A phenylalanine projects from a helix of the target, the HTH-type transcriptional repressor of iron proteins A from Gammaproteobacteria, and the aromatic side chains of a nanobody gather around it. All structures and binding effects described here are computed, not measured.

Target sequence: MPGADRPTADFPVQQTYLPTSQDKFLGPVLQALERCPADNTSLAVWASKVYTTERTLSRRCQQELGMSFSEWRQRLRFLHALSLLEQGKTVQDVALDVGYSSLPRLL

Starting nanobody: QVQLQESGGGLVQPGGSLRLSCAASGFTISDNAMYWVRQAPEKGLEWVSTIFGSDGKTYYKDSVKGRFTVSRDNAKNTLYLQMNSLKPEDAAQYYCATPDDGDEPYFYRGQGTQVTVSS

Numbering runs sequentially along each chain. That phenylalanine, target F78, meets binder Y35, W47, T50, F52 and Y59. Nearby, CDR1 and CDR2 make polar contacts with target E71, Q74 and R75, while CDR3 and the adjoining framework follow the target loop from Y100 to L107. Each mutant is made from, and compared with, the best design so far, called the template.

## Mutant 1

The mutant with D to S at position 31 and K to I at position 57 is predicted to bind more strongly than the starting template. Position 31 only grazes target E71 either way. In CDR2, lysine hardly reaches target Q15, whereas isoleucine rests against Q15 and T16, a plausible but unisolated source of the gain. Both replacements are kept.

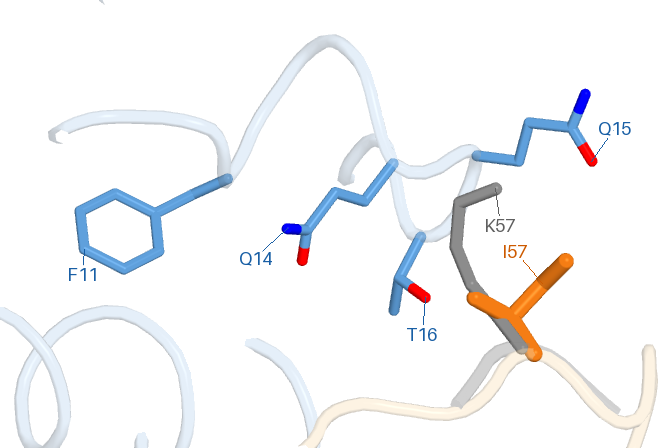
K to I at position 57 near target F11, Q14, Q15 and T16, with the old side chain gray, the new orange and the target blue. Dashes in these pictures mark polar contacts in a single prediction; some don't hold up in repeat predictions, and the text doesn't count them.

## Mutant 2

Next come I to Y at position 57 and F to Y at position 107. Predicted affinity worsens greatly. Binder Y57 trades target Q15 and T16 for Q14 and Y17, while position 107 in CDR3 lets go of target Y100 and L103. The nanobody shifts, losing a backbone bond to target S101, and the template stays.

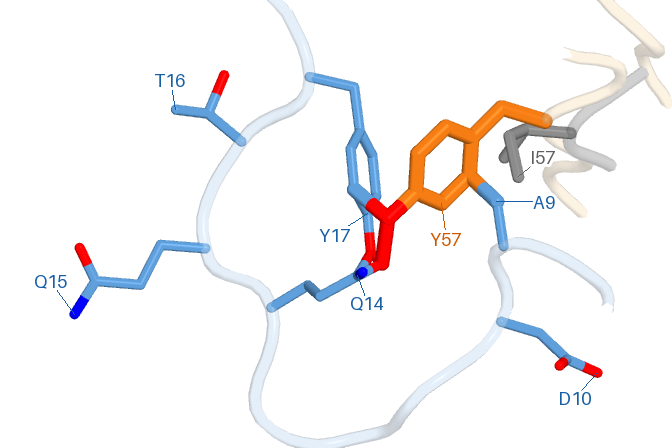
I to Y at position 57, with target Q14, Q15, T16 and Y17.

## Mutant 3

G to H at position 53, D to R at position 103: modelled binding deteriorates sharply. Binder H53 hydrogen-bonds to target E71 and binder R103 leans on target N40, but the pose moves and contacts with target Q74, Y100 and S101 break. The larger side chains may not fit the template's pose, and neither is kept.

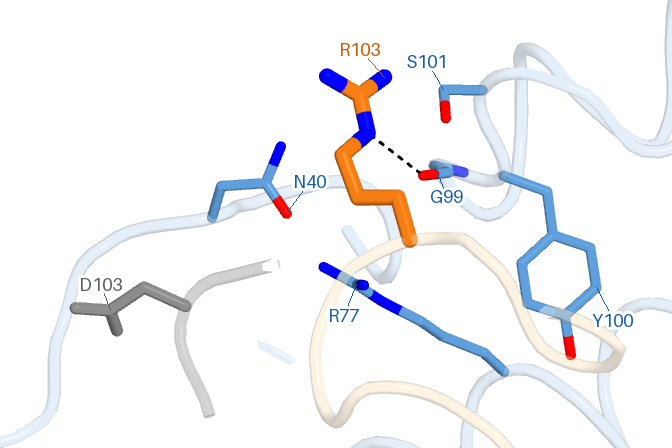
D to R at position 103 near target N40, R77 and Y100, with the old binder laid onto the new pose.

## Mutant 4

The binder receives Y to L at position 35 and P to Y at position 99. The predicted outcome is a decline. Binder Y99 retains proline's partners, target Q74 and Y100, but binder L35 loses target F78. Binder D62 also nears target E86, where like charges may repel. The template stands.

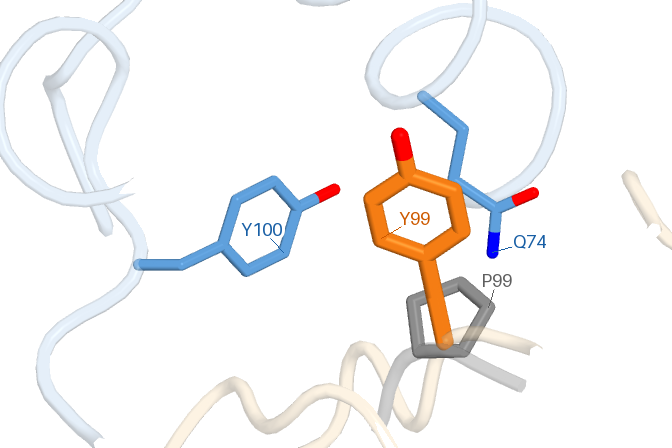
P to Y at position 99, with target Q74 and Y100.

## Mutant 5

With F to S at position 52 and Y to R at position 108, binding is expected to be far weaker, and both are dropped. No reliable bound arrangement emerges. In the template, F52 lies against target R75 and F78 while binder Y108 has no lasting partner, so losing the ring at 52 is the likelier cause.

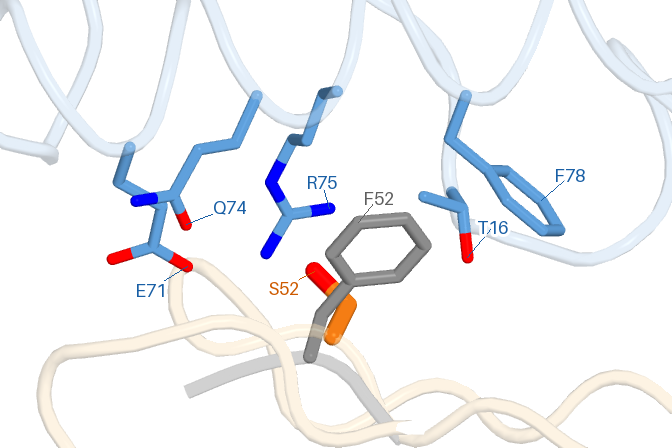
F to S at position 52 near target R75 and F78, with the mutant laid onto the template's pose.

## Mutant 6

Here the replacements are A to I at position 33 and P to A at position 105. Computed affinity improves. Binder I33 in CDR1 keeps its backbone bond to target Q74 and now nestles against Q74 and F78, probably burying more nonpolar surface. Binder A105 gives up target N40 but preserves the backbone bonds to target S101. Both enter the template.

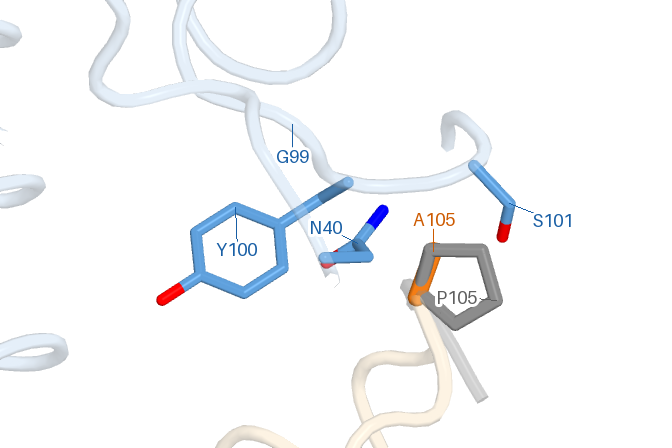
P to A at position 105, with target N40, G99, Y100 and S101.

## Mutant 7

Y to R at position 59, Y to E at position 108: predicted binding deteriorates. Binder R59 keeps target F78 but loses P12 and L82, and binder E108 leaves target L107. Charged side chains seem poorly matched to these nonpolar partners. Neither is retained.

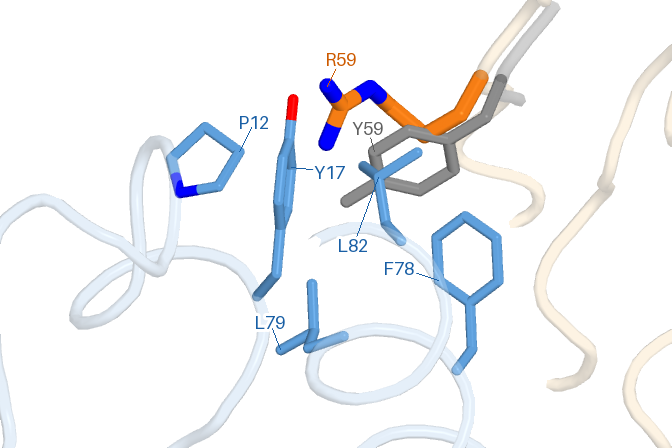
Y to R at position 59, with target P12, F78 and L82.

## Mutant 8

This mutant carries I to Q at position 33 and D to Q at position 101. The modelled result is weaker binding. Binder Q101 gains a hydrogen bond to target S70, but binder Q33, though still engaging target Q74, loses F78. Binder N32 also loses its bond to target Q74. The new bond apparently cannot compensate, and the template remains.

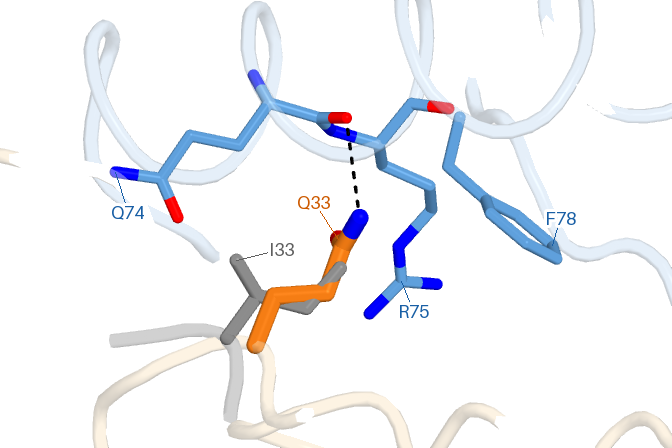
I to Q at position 33, with target Q74, R75 and F78.

## Mutant 9

Combining D to N at position 103 with F to Y at position 107 is expected to weaken binding. Position 103 still just brushes target N40. Binder Y107 keeps target Y100 but loses target P104 and the backbone bond to R105, suggesting that the added hydroxyl disturbs the fit along this loop. Both are set aside.

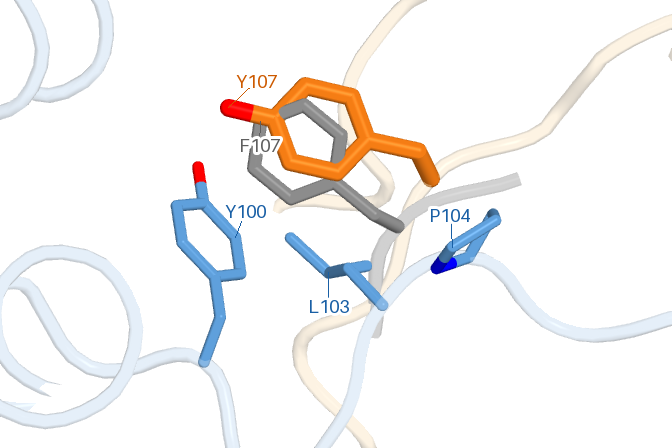
F to Y at position 107, with target Y100, L103 and P104.

## Mutant 10

Now take I to N at position 33 and I to V at position 57. Predicted affinity falls steeply. Binder V57 still touches target Y17, but binder N33 loses both target F78 and the backbone bond to Q74. A short polar side chain seems a poor substitute for isoleucine here. The template is unchanged.

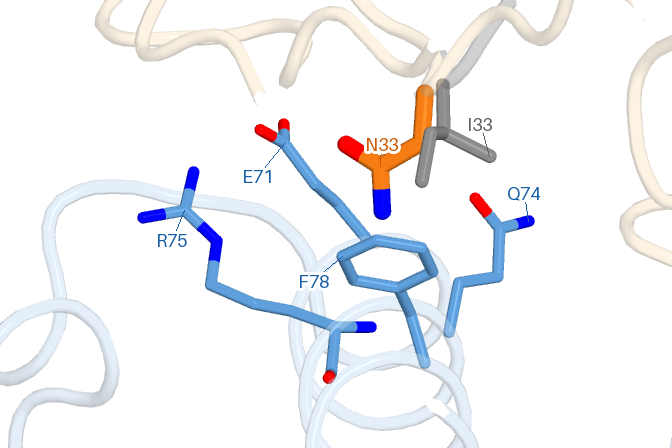
I to N at position 33, with target E71, Q74, R75 and F78.

## Mutant 11

I to A at position 33, D to G at position 103: computed binding declines, so neither is kept. Position 103 has little contact to lose. Restoring alanine preserves the backbone bond to target Q74 but forfeits F78, supporting the idea that isoleucine's reach matters.

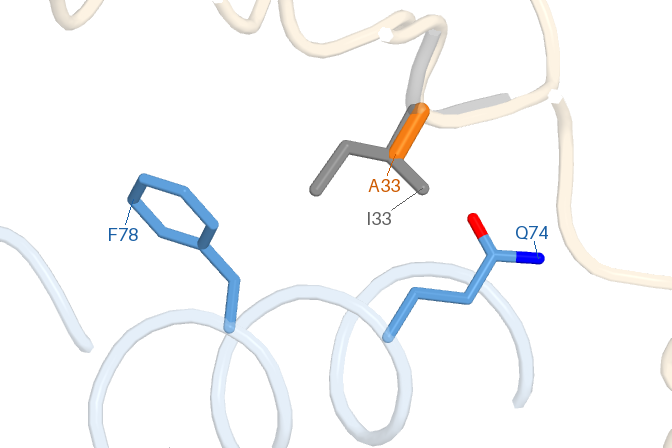
I to A at position 33, with target Q74 and F78.

## Mutant 12

The binder takes I to G at position 33 and D to Y at position 103. The expected outcome is a decline. Binder Y103 finds target S42, but glycine, lacking a side chain, retains only the backbone bond to target Q74. Lost packing probably outweighs the new contact, and the template stays.

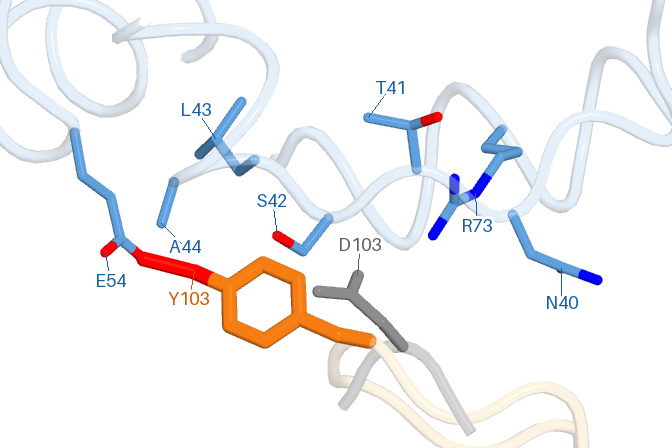
D to Y at position 103, with target N40, S42 and R73.

## Mutant 13

The mutant with E to P at position 104 and Y to E at position 106 is predicted to bind more strongly. Where binder E104 has no stable partner, proline sits against target N40 and R73, and its backbone bonds to target R77. Binder E106 exchanges tyrosine's packing for a hydrogen bond to target S101 and a salt bridge with target R105. A stiffer CDR3 and complementary charge may both help. The pair joins the template.

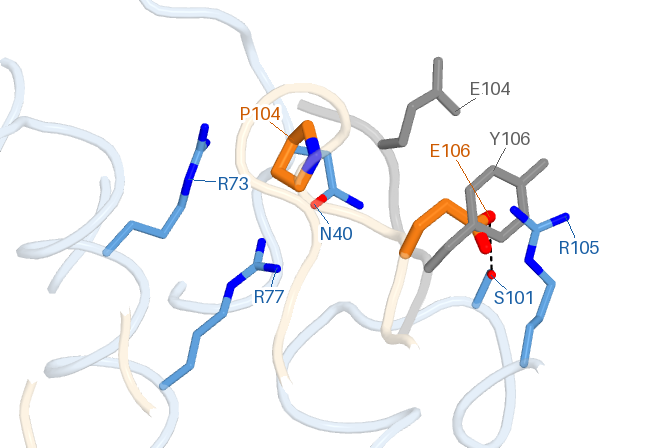
Y to E at position 106 and E to P at position 104, with target N40, R73, R77, S101 and R105.

## Mutant 14

Next are P to L at position 99 and P to D at position 104. Modelled affinity worsens greatly. Binder L99 keeps target Y100 but leaves Q74, and binder D104 makes no lasting contact. CDR1 also loses its hydrogen bonds to target Q74, hinting that one or both prolines shape the wider interface. Both prolines stay.

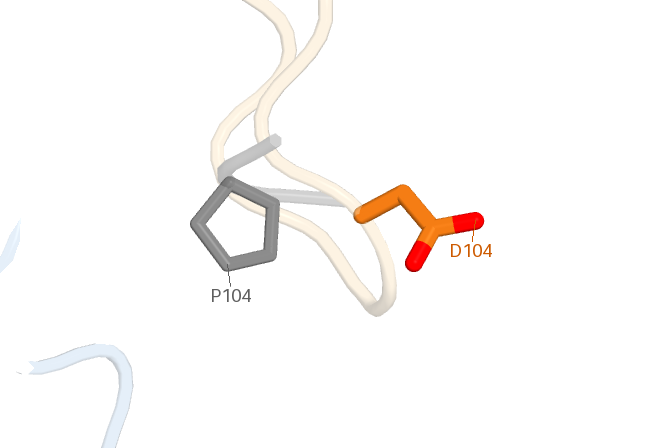
P to D at position 104, with the old binder laid onto the new pose.

## Mutant 15

S to Q at position 54, F to Y at position 107: predicted binding deteriorates. Binder Q54 lacks serine's side-chain hydrogen bonds to target E71 and R75. Binder Y107 touches target L103 and P104 but loses Y100 and the backbone bond to R105. Either could be responsible, and neither is kept.

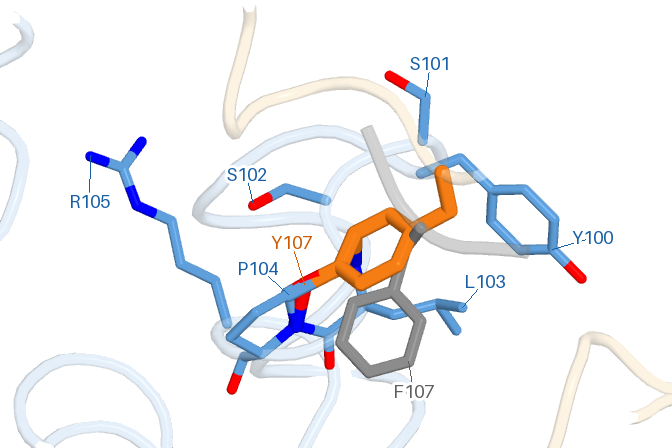
F to Y at position 107, with target Y100, L103, P104 and R105.

## Mutant 16

The replacements are I to R at position 33 and D to A at position 101. The computed outcome is a large decline, with no trustworthy pose to inspect. Arginine may be too long and charged for the space beside target F78, and alanine cannot reproduce aspartate's side-chain bond to target S70. The template stands.

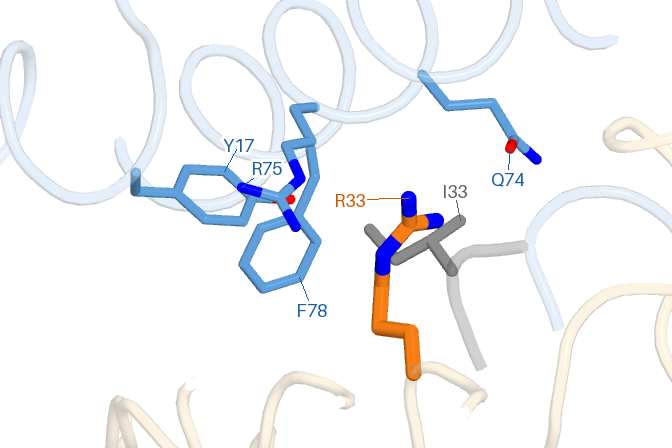
I to R at position 33, with target Y17, Q74, R75 and F78.

## Mutant 17

With Y to L at position 35 and Y to I at position 59, binding is predicted to be far weaker. Both still touch target F78, yet position 59 loses target L82, the pose moves, and binder L4 and L45 part from target L107 and P104. Nonpolar character alone apparently cannot replace these rings. Neither replacement is kept.

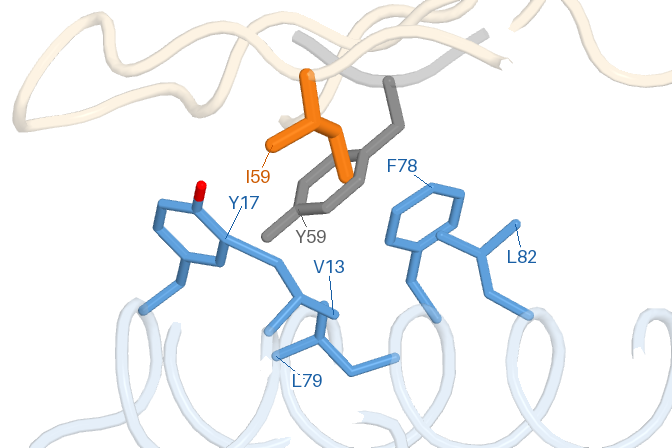
Y to I at position 59, with target Y17, F78 and L82.

## What the target asks for

The best design is mutant 13, with a confidently modelled interface and far better predicted binding than the start. It carries the replacements to S31, I33, I57, P104, A105 and E106.

Final sequence: QVQLQESGGGLVQPGGSLRLSCAASGFTISSNIMYWVRQAPEKGLEWVSTIFGSDGITYYKDSVKGRFTVSRDNAKNTLYLQMNSLKPEDAAQYYCATPDDGDPAEFYRGQGTQVTVSS

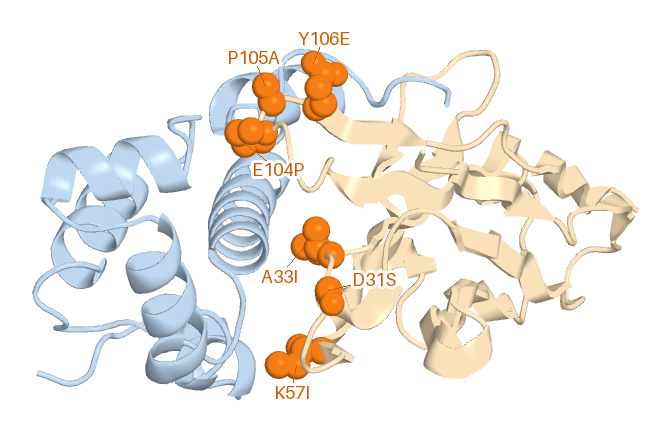
The final complex, with the target pale blue, the binder pale orange and side chains that differ from the start as orange spheres.

The predictions favor enclosing target F78 with aromatic binder residues at 35, 47, 52 and 59, plus a branched nonpolar isoleucine at 33. At the edge, binder I57 meets target Y17, while small polar binder residues N32, S54, D55 and D101 engage target S70, E71, Q74 and R75.

In CDR3, they favor prolines at 99 and 104, an acidic side chain at 106 facing target R105, and phenylalanine at 107. Backbone bonds from binder 105, 107 and 109 fasten the target loop.

Because replacements come in pairs, individual preferences remain inferences. With that caution, the predictions argue against small, polar or charged side chains at binder position 33, tyrosine at 107, removing the rings around target F78, and gaining new contacts at the cost of the established pose.